Antibody variants against a DUF2635 domain-containing protein

The target is a DUF2635 domain-containing protein from Enterobacteriaceae: MIKHITPARPDLRVRKQNGDLLAAGGEPLQVNAWWYRREAQGDVIMTEVKKGTASTDSGTQKRTGGEK

The starting antibody Fv, numbered sequentially along each chain (H: heavy, L: light; target residues take no prefix), is: VH: QVQLVQSGAEVKKPGASVKVSCKASGYTFTSYAINWMRQAPGQGLEWMGWILPKYGVPTYADKFQGRVTFTLDTSISTAYMELSRLRSDDTAVYYCARDVLRRRLSFIDKWGQGTLVTVSS VL: DVVMTQSPLSLPVTLGQPASISCRSSQSLVDDDGQNRLHWYLQKPGQSPQLLIYLGSNRYWGVPDRFSGSGSGTDFTLKISRVEAEDVGVYYCMQNLGDHYTFGQGTKLEIK

Structure prediction before any mutation:
Amino acid sequence: MIKHITPARPDLRVRKQNGDLLAAGGEPLQVNAWWYRREAQGDVIMTEVKKGTASTDSGTQKRTGGEK
Amino acid sequence: QVQLVQSGAEVKKPGASVKVSCKASGYTFTSYAINWMRQAPGQGLEWMGWILPKYGVPTYADKFQGRVTFTLDTSISTAYMELSRLRSDDTAVYYCARDVLRRRLSFIDKWGQGTLVTVSS
Amino acid sequence: DVVMTQSPLSLPVTLGQPASISCRSSQSLVDDDGQNRLHWYLQKPGQSPQLLIYLGSNRYWGVPDRFSGSGSGTDFTLKISRVEAEDVGVYYCMQNLGDHYTFGQGTKLEIK
Repeated sequence: MIKHITPARPDLRVRKQNGDLLAAGGEPLQVNAWWYRREAQGDVIMTEVKKGTASTDSGTQKRTGGEK
Repeated sequence: QVQLVQSGAEVKKPGASVKVSCKASGYTFTSYAINWMRQAPGQGLEWMGWILPKYGVPTYADKFQGRVTFTLDTSISTAYMELSRLRSDDTAVYYCARDVLRRRLSFIDKWGQGTLVTVSS
Repeated sequence: DVVMTQSPLSLPVTLGQPASISCRSSQSLVDDDGQNRLHWYLQKPGQSPQLLIYLGSNRYWGVPDRFSGSGSGTDFTLKISRVEAEDVGVYYCMQNLGDHYTFGQGTKLEIK
């Protein structure tokens, strides 16, 4: 249910529901009807979040498993 | 010509469910959203939610969350609204409406004729 | 949800005279592109609502030019320069800035 959501063009200012700007390079966000609507309007592009990349849930390698 | 044609009037008892249909014609069904509104007798318009036919994804107004379901049959360009556990204060005219989905152009532009749902014991 | 407040709620008008309807929102309706996500609808007696003005000030196709919309942010106005008999009905403002749409209470325009 998480996807990487990016402004469809580099010059678009896209606000999230909380009022903050969507990061210009995109960010991982919980997909909902709001984001599907924004994609349908051509405001954003949604892509898969890559498995095993550095993310908030991969940060415990020091205790559970090593990685660089 | 863009048309949204709704199913006919219904009479229901408290505790029942009702399902209203909305058949679209004259445009590409998956290129627009569908909104549902209602209007109790002598009262104003109340937004119930919208659905994206392209994705089959709905959003519901908080008041109706858990009682309303929007569904689709895209093969016949038809949207459905089902409201469950009906109460007398659900008596209203229910409308479907087309919603423009383009950057910089977002608004409800065409409405169905309305469907009266009467809830009485 | 964004609260939309219309005034007046009842508007008796003499034929040929101007009419003005106010709509205020509980928060700014300006979107990412600087557009006001505020729209005006008319519901004539016994009919479904019809779009008059979209995005604050744009007349929808077929709407007479005696109708105009203005305002920005939280304060919006619909004006009719000269009221005609066919203008009778209930006027609603509606916002769709977020994913939850809201309507104003409605303004009933009547000929006196």

All structures and effects on binding described here are computed, and none has been measured.

The first variant carries H:P58A in CDR-H2 and ranks higher than the starting design. Proline and alanine both only graze the target's Ala33, so the contacts do not explain the gain. Removing the proline ring may let the neighbouring backbone settle more favorably. This variant becomes the current lead.

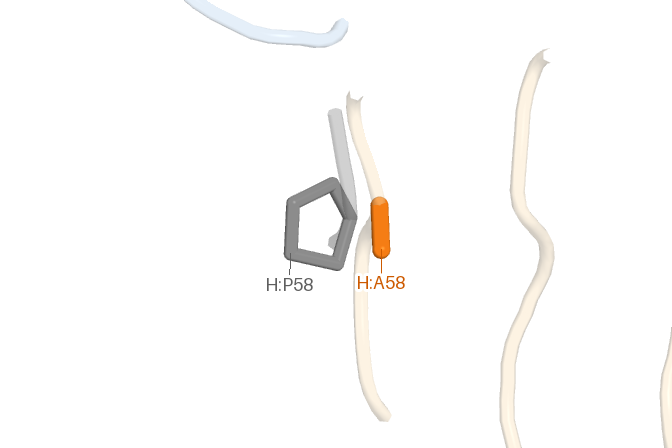
The site of H:P58A, with the old side chain gray and the new one orange; target residues, blue in the close-ups, are too distant to be drawn here. Dashes in these pictures mark polar contacts in a single prediction; some don't hold up in repeat predictions, and the text doesn't count them.

With H:R102I in CDR-H3, predicted affinity decreases. The backbone of H:Arg102 hydrogen-bonds to Gln41, whereas isoleucine keeps only a marginal contact with that residue. A side chain can influence a backbone bond through the shape of its loop, which may be what happens here. The arginine stays.

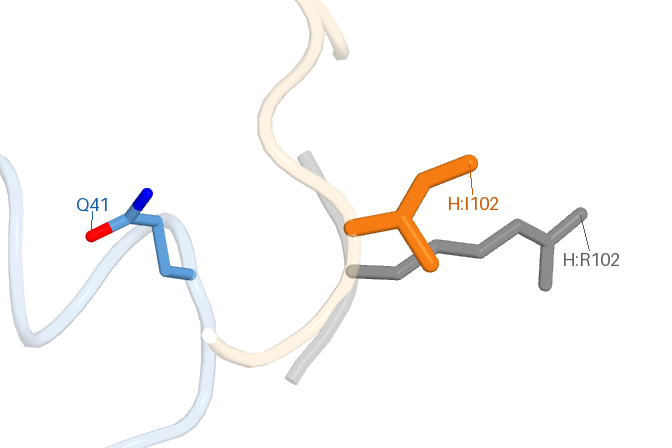
H:R102I beside the target's Gln41.

The CDR-L2 mutation L:Y60F leaves the ranking essentially unchanged. Neither tyrosine nor phenylalanine makes a lasting contact with the target, so the hydroxyl group appears to matter little. The mutation is not carried forward.

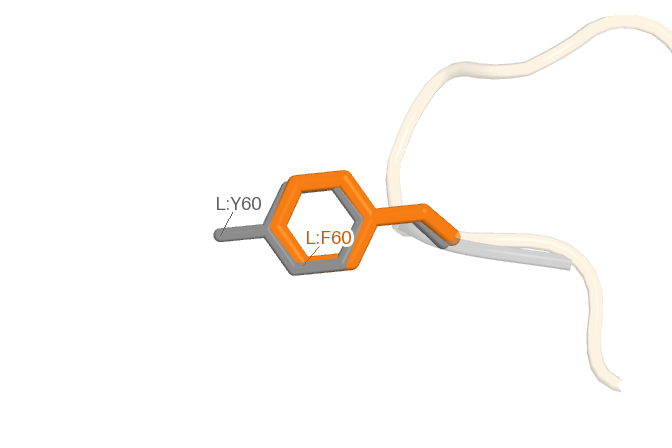
The site of L:Y60F, with no target residue near enough to be drawn.

The variant with H:R102G, in CDR-H3, ranks lower than the current lead. Like isoleucine, glycine loses the backbone hydrogen bond to Gln41. Since a branched residue and a very flexible one share this loss, arginine probably helps the loop hold the conformation that the bond requires.

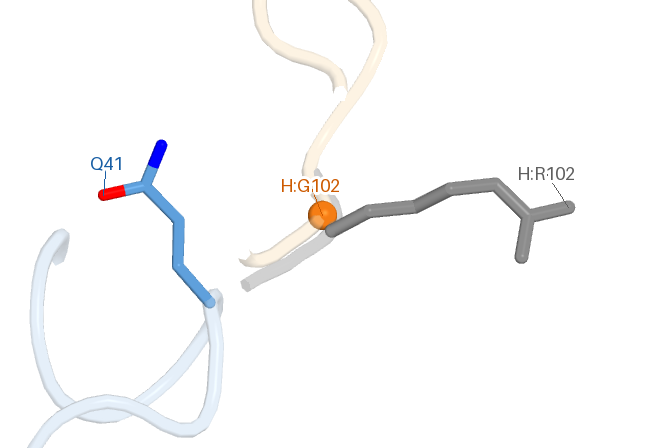
H:R102G with the target's Gln41.

Predicted affinity decreases sharply with H:Y55L in CDR-H2. The tyrosine lies against Tyr36 and Ala40 on the target's helix and hydrogen-bonds to Glu39. The leucine variant cannot be placed reliably on the target, so its contacts are unknown. Leucine has neither a flat ring nor a side-chain hydrogen-bond donor, and either absence could contribute.

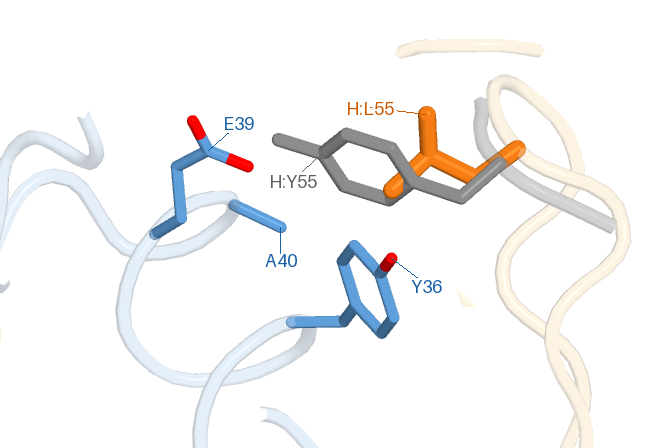
H:Y55L with Tyr36, Glu39 and Ala40 of the target.

In the same loop, H:L52Q ranks far lower than the current lead. H:Leu52 rests against Tyr36 and Arg37, where an aromatic ring and the hydrocarbon stretch of an arginine can offer a nonpolar surface. No dependable model of the complex emerges with glutamine. Its amide plausibly loses water here without finding a polar partner in return.

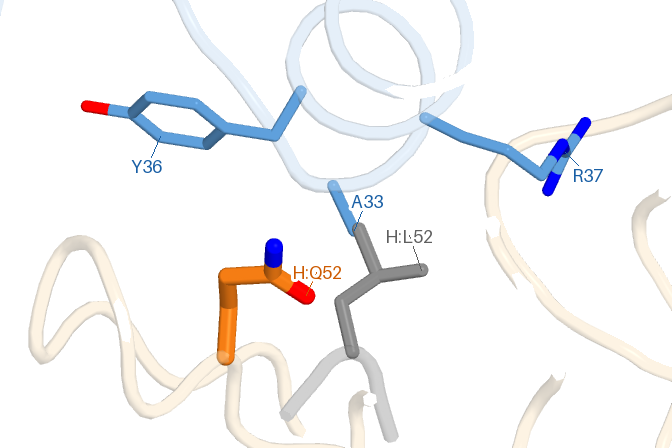
H:L52Q near the target's Ala33, Tyr36 and Arg37.

H:R103W, in CDR-H3, decreases predicted affinity. H:Arg103 touches Leu12 and shares a main-chain hydrogen bond with Gln41, but lies near the like charge of Arg9. Tryptophan keeps that bond and packs against Arg9, Leu12 and Gly42, while L:Asp32 gains contact with Val14. These apparently favorable changes do not account for the loss, and they show that added packing need not raise the ranking.

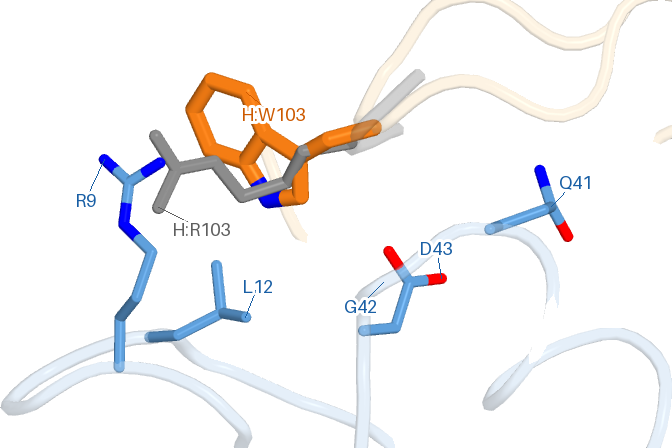
H:R103W among the target's Arg9, Leu12, Gln41, Gly42 and Asp43.

The CDR-H2 variant H:Y55W ranks lower than the current lead. Tryptophan retains the contact with Tyr36 and the hydrogen bond to Glu39, but leans on Glu39 in place of Ala40. A new salt bridge from H:Lys54 to Glu39 does not make up the difference. The loss is smaller than with leucine, suggesting that this site suits an aromatic hydrogen-bond donor and that tyrosine has the better shape.

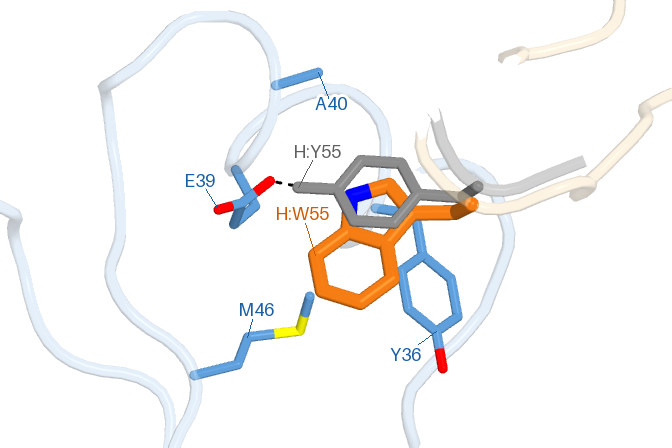
H:Y55W with the target's Tyr36, Glu39, Ala40 and Met46.

When H:R103Y is introduced into CDR-H3, predicted affinity decreases. Tyrosine hydrogen-bonds to Arg9 and touches Gly42, but gives up arginine's contact with Leu12 and its main-chain bond to Gln41. H:Leu101 also loses its packing against Arg37. Both aromatic replacements remove a like-charge pairing and still rank lower, so this position may accommodate a flexible chain more easily than a rigid ring.

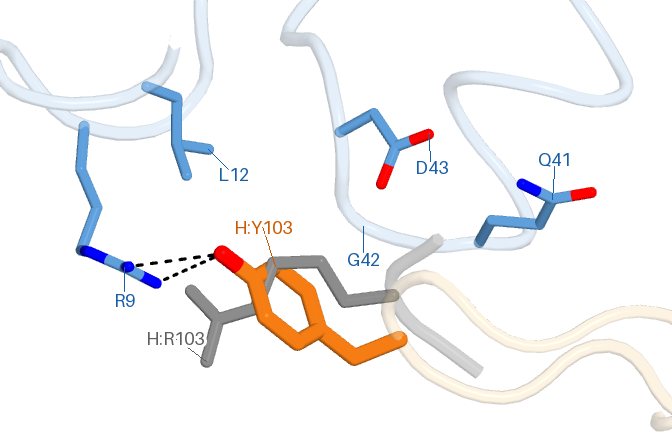
H:R103Y with Arg9, Leu12, Gln41, Gly42 and Asp43 of the target.

H:L52Y in CDR-H2 brings a large decrease in predicted affinity. Leucine's fit against Tyr36 and Arg37 gives way to a complex too uncertain to interpret. Tyrosine may simply be too large for the space. Together with the glutamine result, this points to a need for both moderate size and nonpolar character.

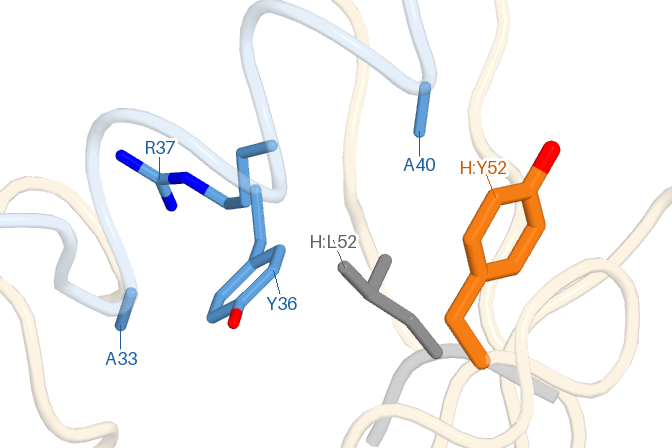
H:L52Y alongside the target's Ala33, Tyr36, Arg37 and Ala40.

The variant bearing L:Y101D in CDR-L3 ranks much lower. L:Tyr101 hydrogen-bonds to Arg37, and although aspartate could in principle pair with an arginine, no reliable binding arrangement is found. Arg37 already has an acidic partner in H:Asp99. A second, short carboxylate may add unwanted charge while leaving the space of the ring unfilled.

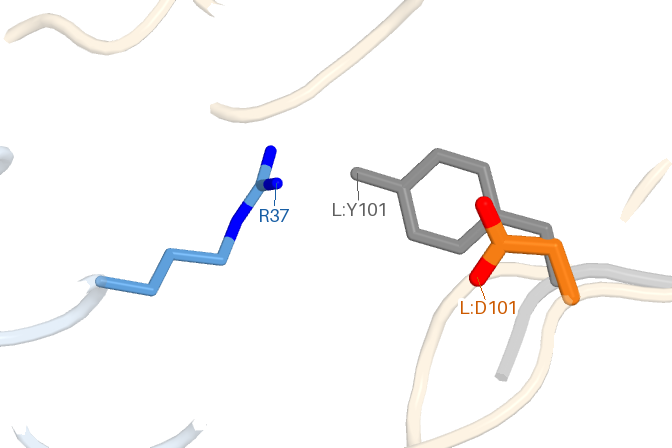
L:Y101D and the target's Arg37, with the variant superimposed on the earlier design's pose.

With H:A33Y in CDR-H1, predicted affinity decreases steeply. The antibody's alanine only brushes Arg37, and the position of the tyrosine variant on the target is unresolved. A large ring probably crowds the residues gathered around that arginine. A light contact does not necessarily mean there is room to grow.

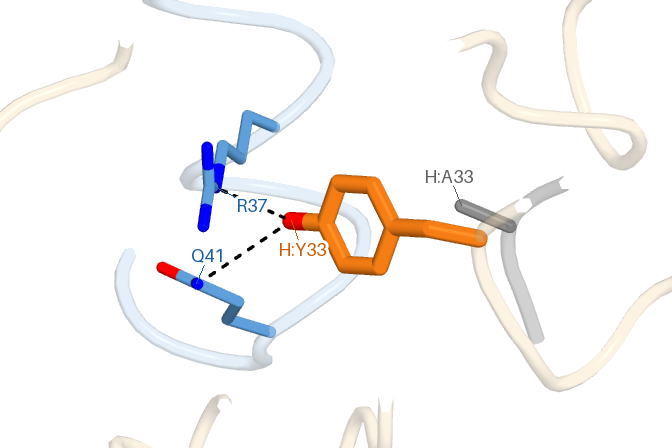
H:A33Y with the target's Arg37 and Gln41.

L:Y101F, in CDR-L3, ranks higher than the current lead, which so far carries only H:P58A. Removing the hydroxyl sacrifices the hydrogen bond to Arg37 and leaves a glancing contact, while H:Ser106 regains a hydrogen bond to Gln41 seen in the starting design. Set beside the aspartate result, this suggests that the ring is the useful part of the residue and that a polar group is dispensable. The mutation joins H:P58A in the current lead.

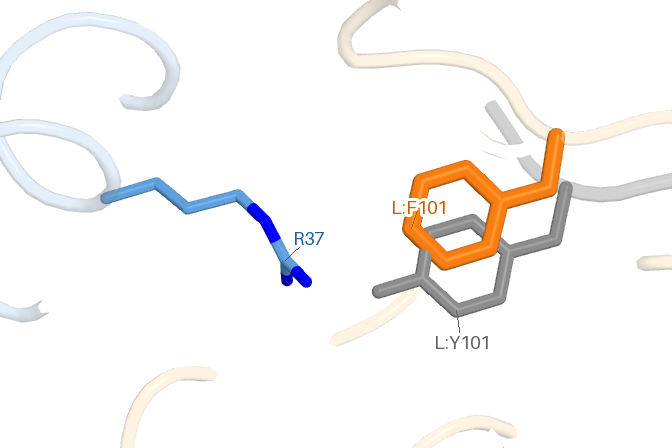
L:Y101F next to the target's Arg37.

The CDR-H3 mutation H:S106Q greatly decreases predicted affinity. Serine hydrogen-bonds to both Arg37 and Gln41, about one turn apart on the target's helix. Glutamine can also form hydrogen bonds, but its variant yields no trustworthy complex. The longer side chain likely cannot fit where the small hydroxyl reaches both partners, and serine is retained.

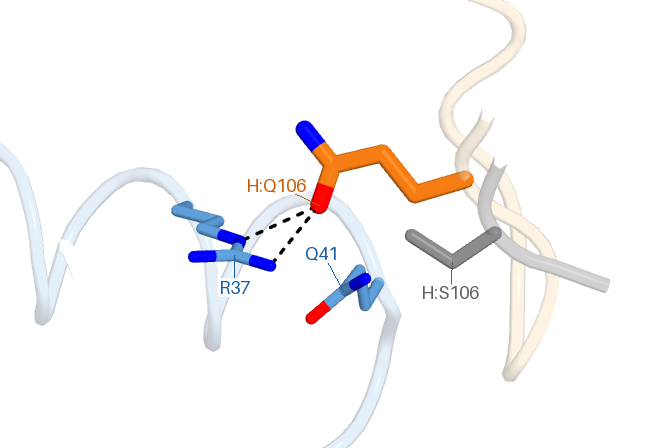
H:S106Q with Arg37 and Gln41 of the target.

Predicted affinity increases with L:D32V in CDR-L1. Aspartate lies against Arg13 and Arg15 and forms a salt bridge with Arg38, whereas valine packs against Val14 and Asp43. Elsewhere, H:Arg104 gains contact with Leu12, and H:Arg103 loses a salt bridge to Asp43. Nonpolar packing may be worth more here than the salt bridges, whose charged groups are costly to strip of water. The current lead takes on this mutation.

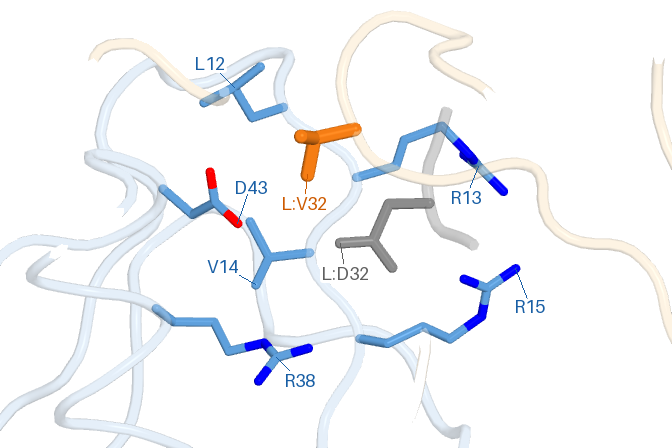
L:D32V among the target's Leu12, Arg13, Val14, Arg15, Arg38 and Asp43.

At the adjacent CDR-L1 position, L:D33S ranks far lower than the current lead. L:Asp33 forms a salt bridge with Arg9, while serine makes no persistent contact with the target. The charge pair seems to be an important anchor, so the aspartate is kept. Neighbouring acidic residues can evidently differ greatly in their value to an interface.

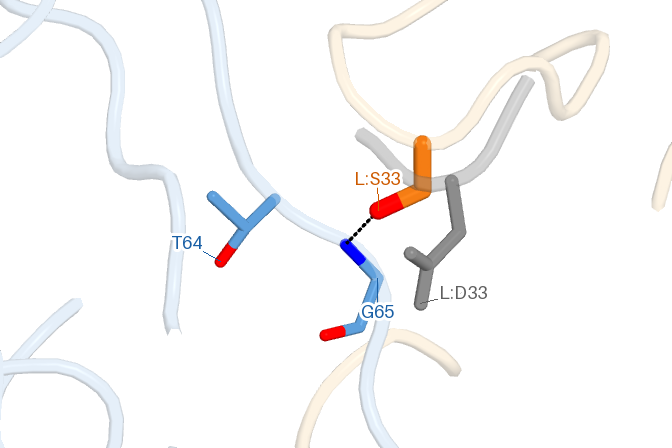
L:D33S with the target's Thr64 and Gly65, the earlier binder being superimposed on the variant's pose.

The highest-ranking design combines H:P58A, L:Y101F and L:D32V. It ranks far higher than the starting design, and its interface is predicted with moderate confidence.

Its sequence is: VH: QVQLVQSGAEVKKPGASVKVSCKASGYTFTSYAINWMRQAPGQGLEWMGWILPKYGVATYADKFQGRVTFTLDTSISTAYMELSRLRSDDTAVYYCARDVLRRRLSFIDKWGQGTLVTVSS VL: DVVMTQSPLSLPVTLGQPASISCRSSQSLVDVDGQNRLHWYLQKPGQSPQLLIYLGSNRYWGVPDRFSGSGSGTDFTLKISRVEAEDVGVYYCMQNLGDHFTFGQGTKLEIK

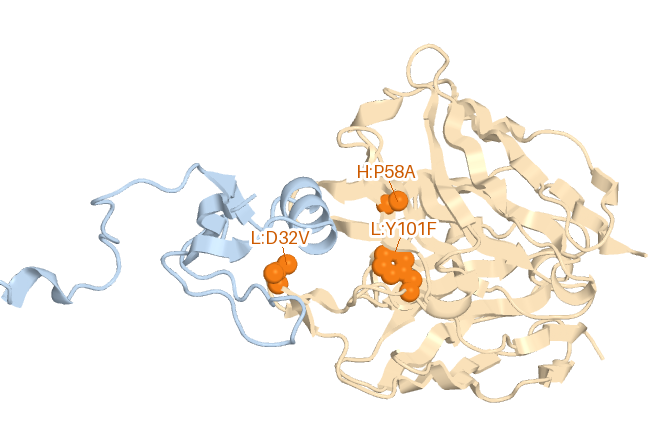
The whole final complex, with the target pale blue, the antibody pale orange and the side chains that differ from the start as orange spheres.

The predictions favor a binder that closely surrounds the target's helix, especially Tyr36, Arg37 and Gln41. H:Trp50, H:Leu52, H:Val57 and H:Leu101 supply nonpolar packing, and H:Asp99 pairs with Arg37, although of these only H:Leu52 is varied here. The preferred side chains are a medium-sized aliphatic one at H:52, tyrosine at H:55 to meet Tyr36 and Glu39, a small hydroxyl at H:106 and a nonpolar ring at L:101. Alanine is favored at H:33 and H:58, and arginine outranks the replacements tried at H:102 and H:103, possibly by supporting the CDR-H3 backbone near Gln41.

Against the target's loops, the predictions favor a compact nonpolar residue at L:32, beside Val14, and a negative charge at L:33, facing Arg9. They disfavor added bulk at H:33, H:52 and H:106, a polar residue at H:52, aromatic rings at H:103, and the loss of the ring at H:55 or L:101 or of the charge at L:33.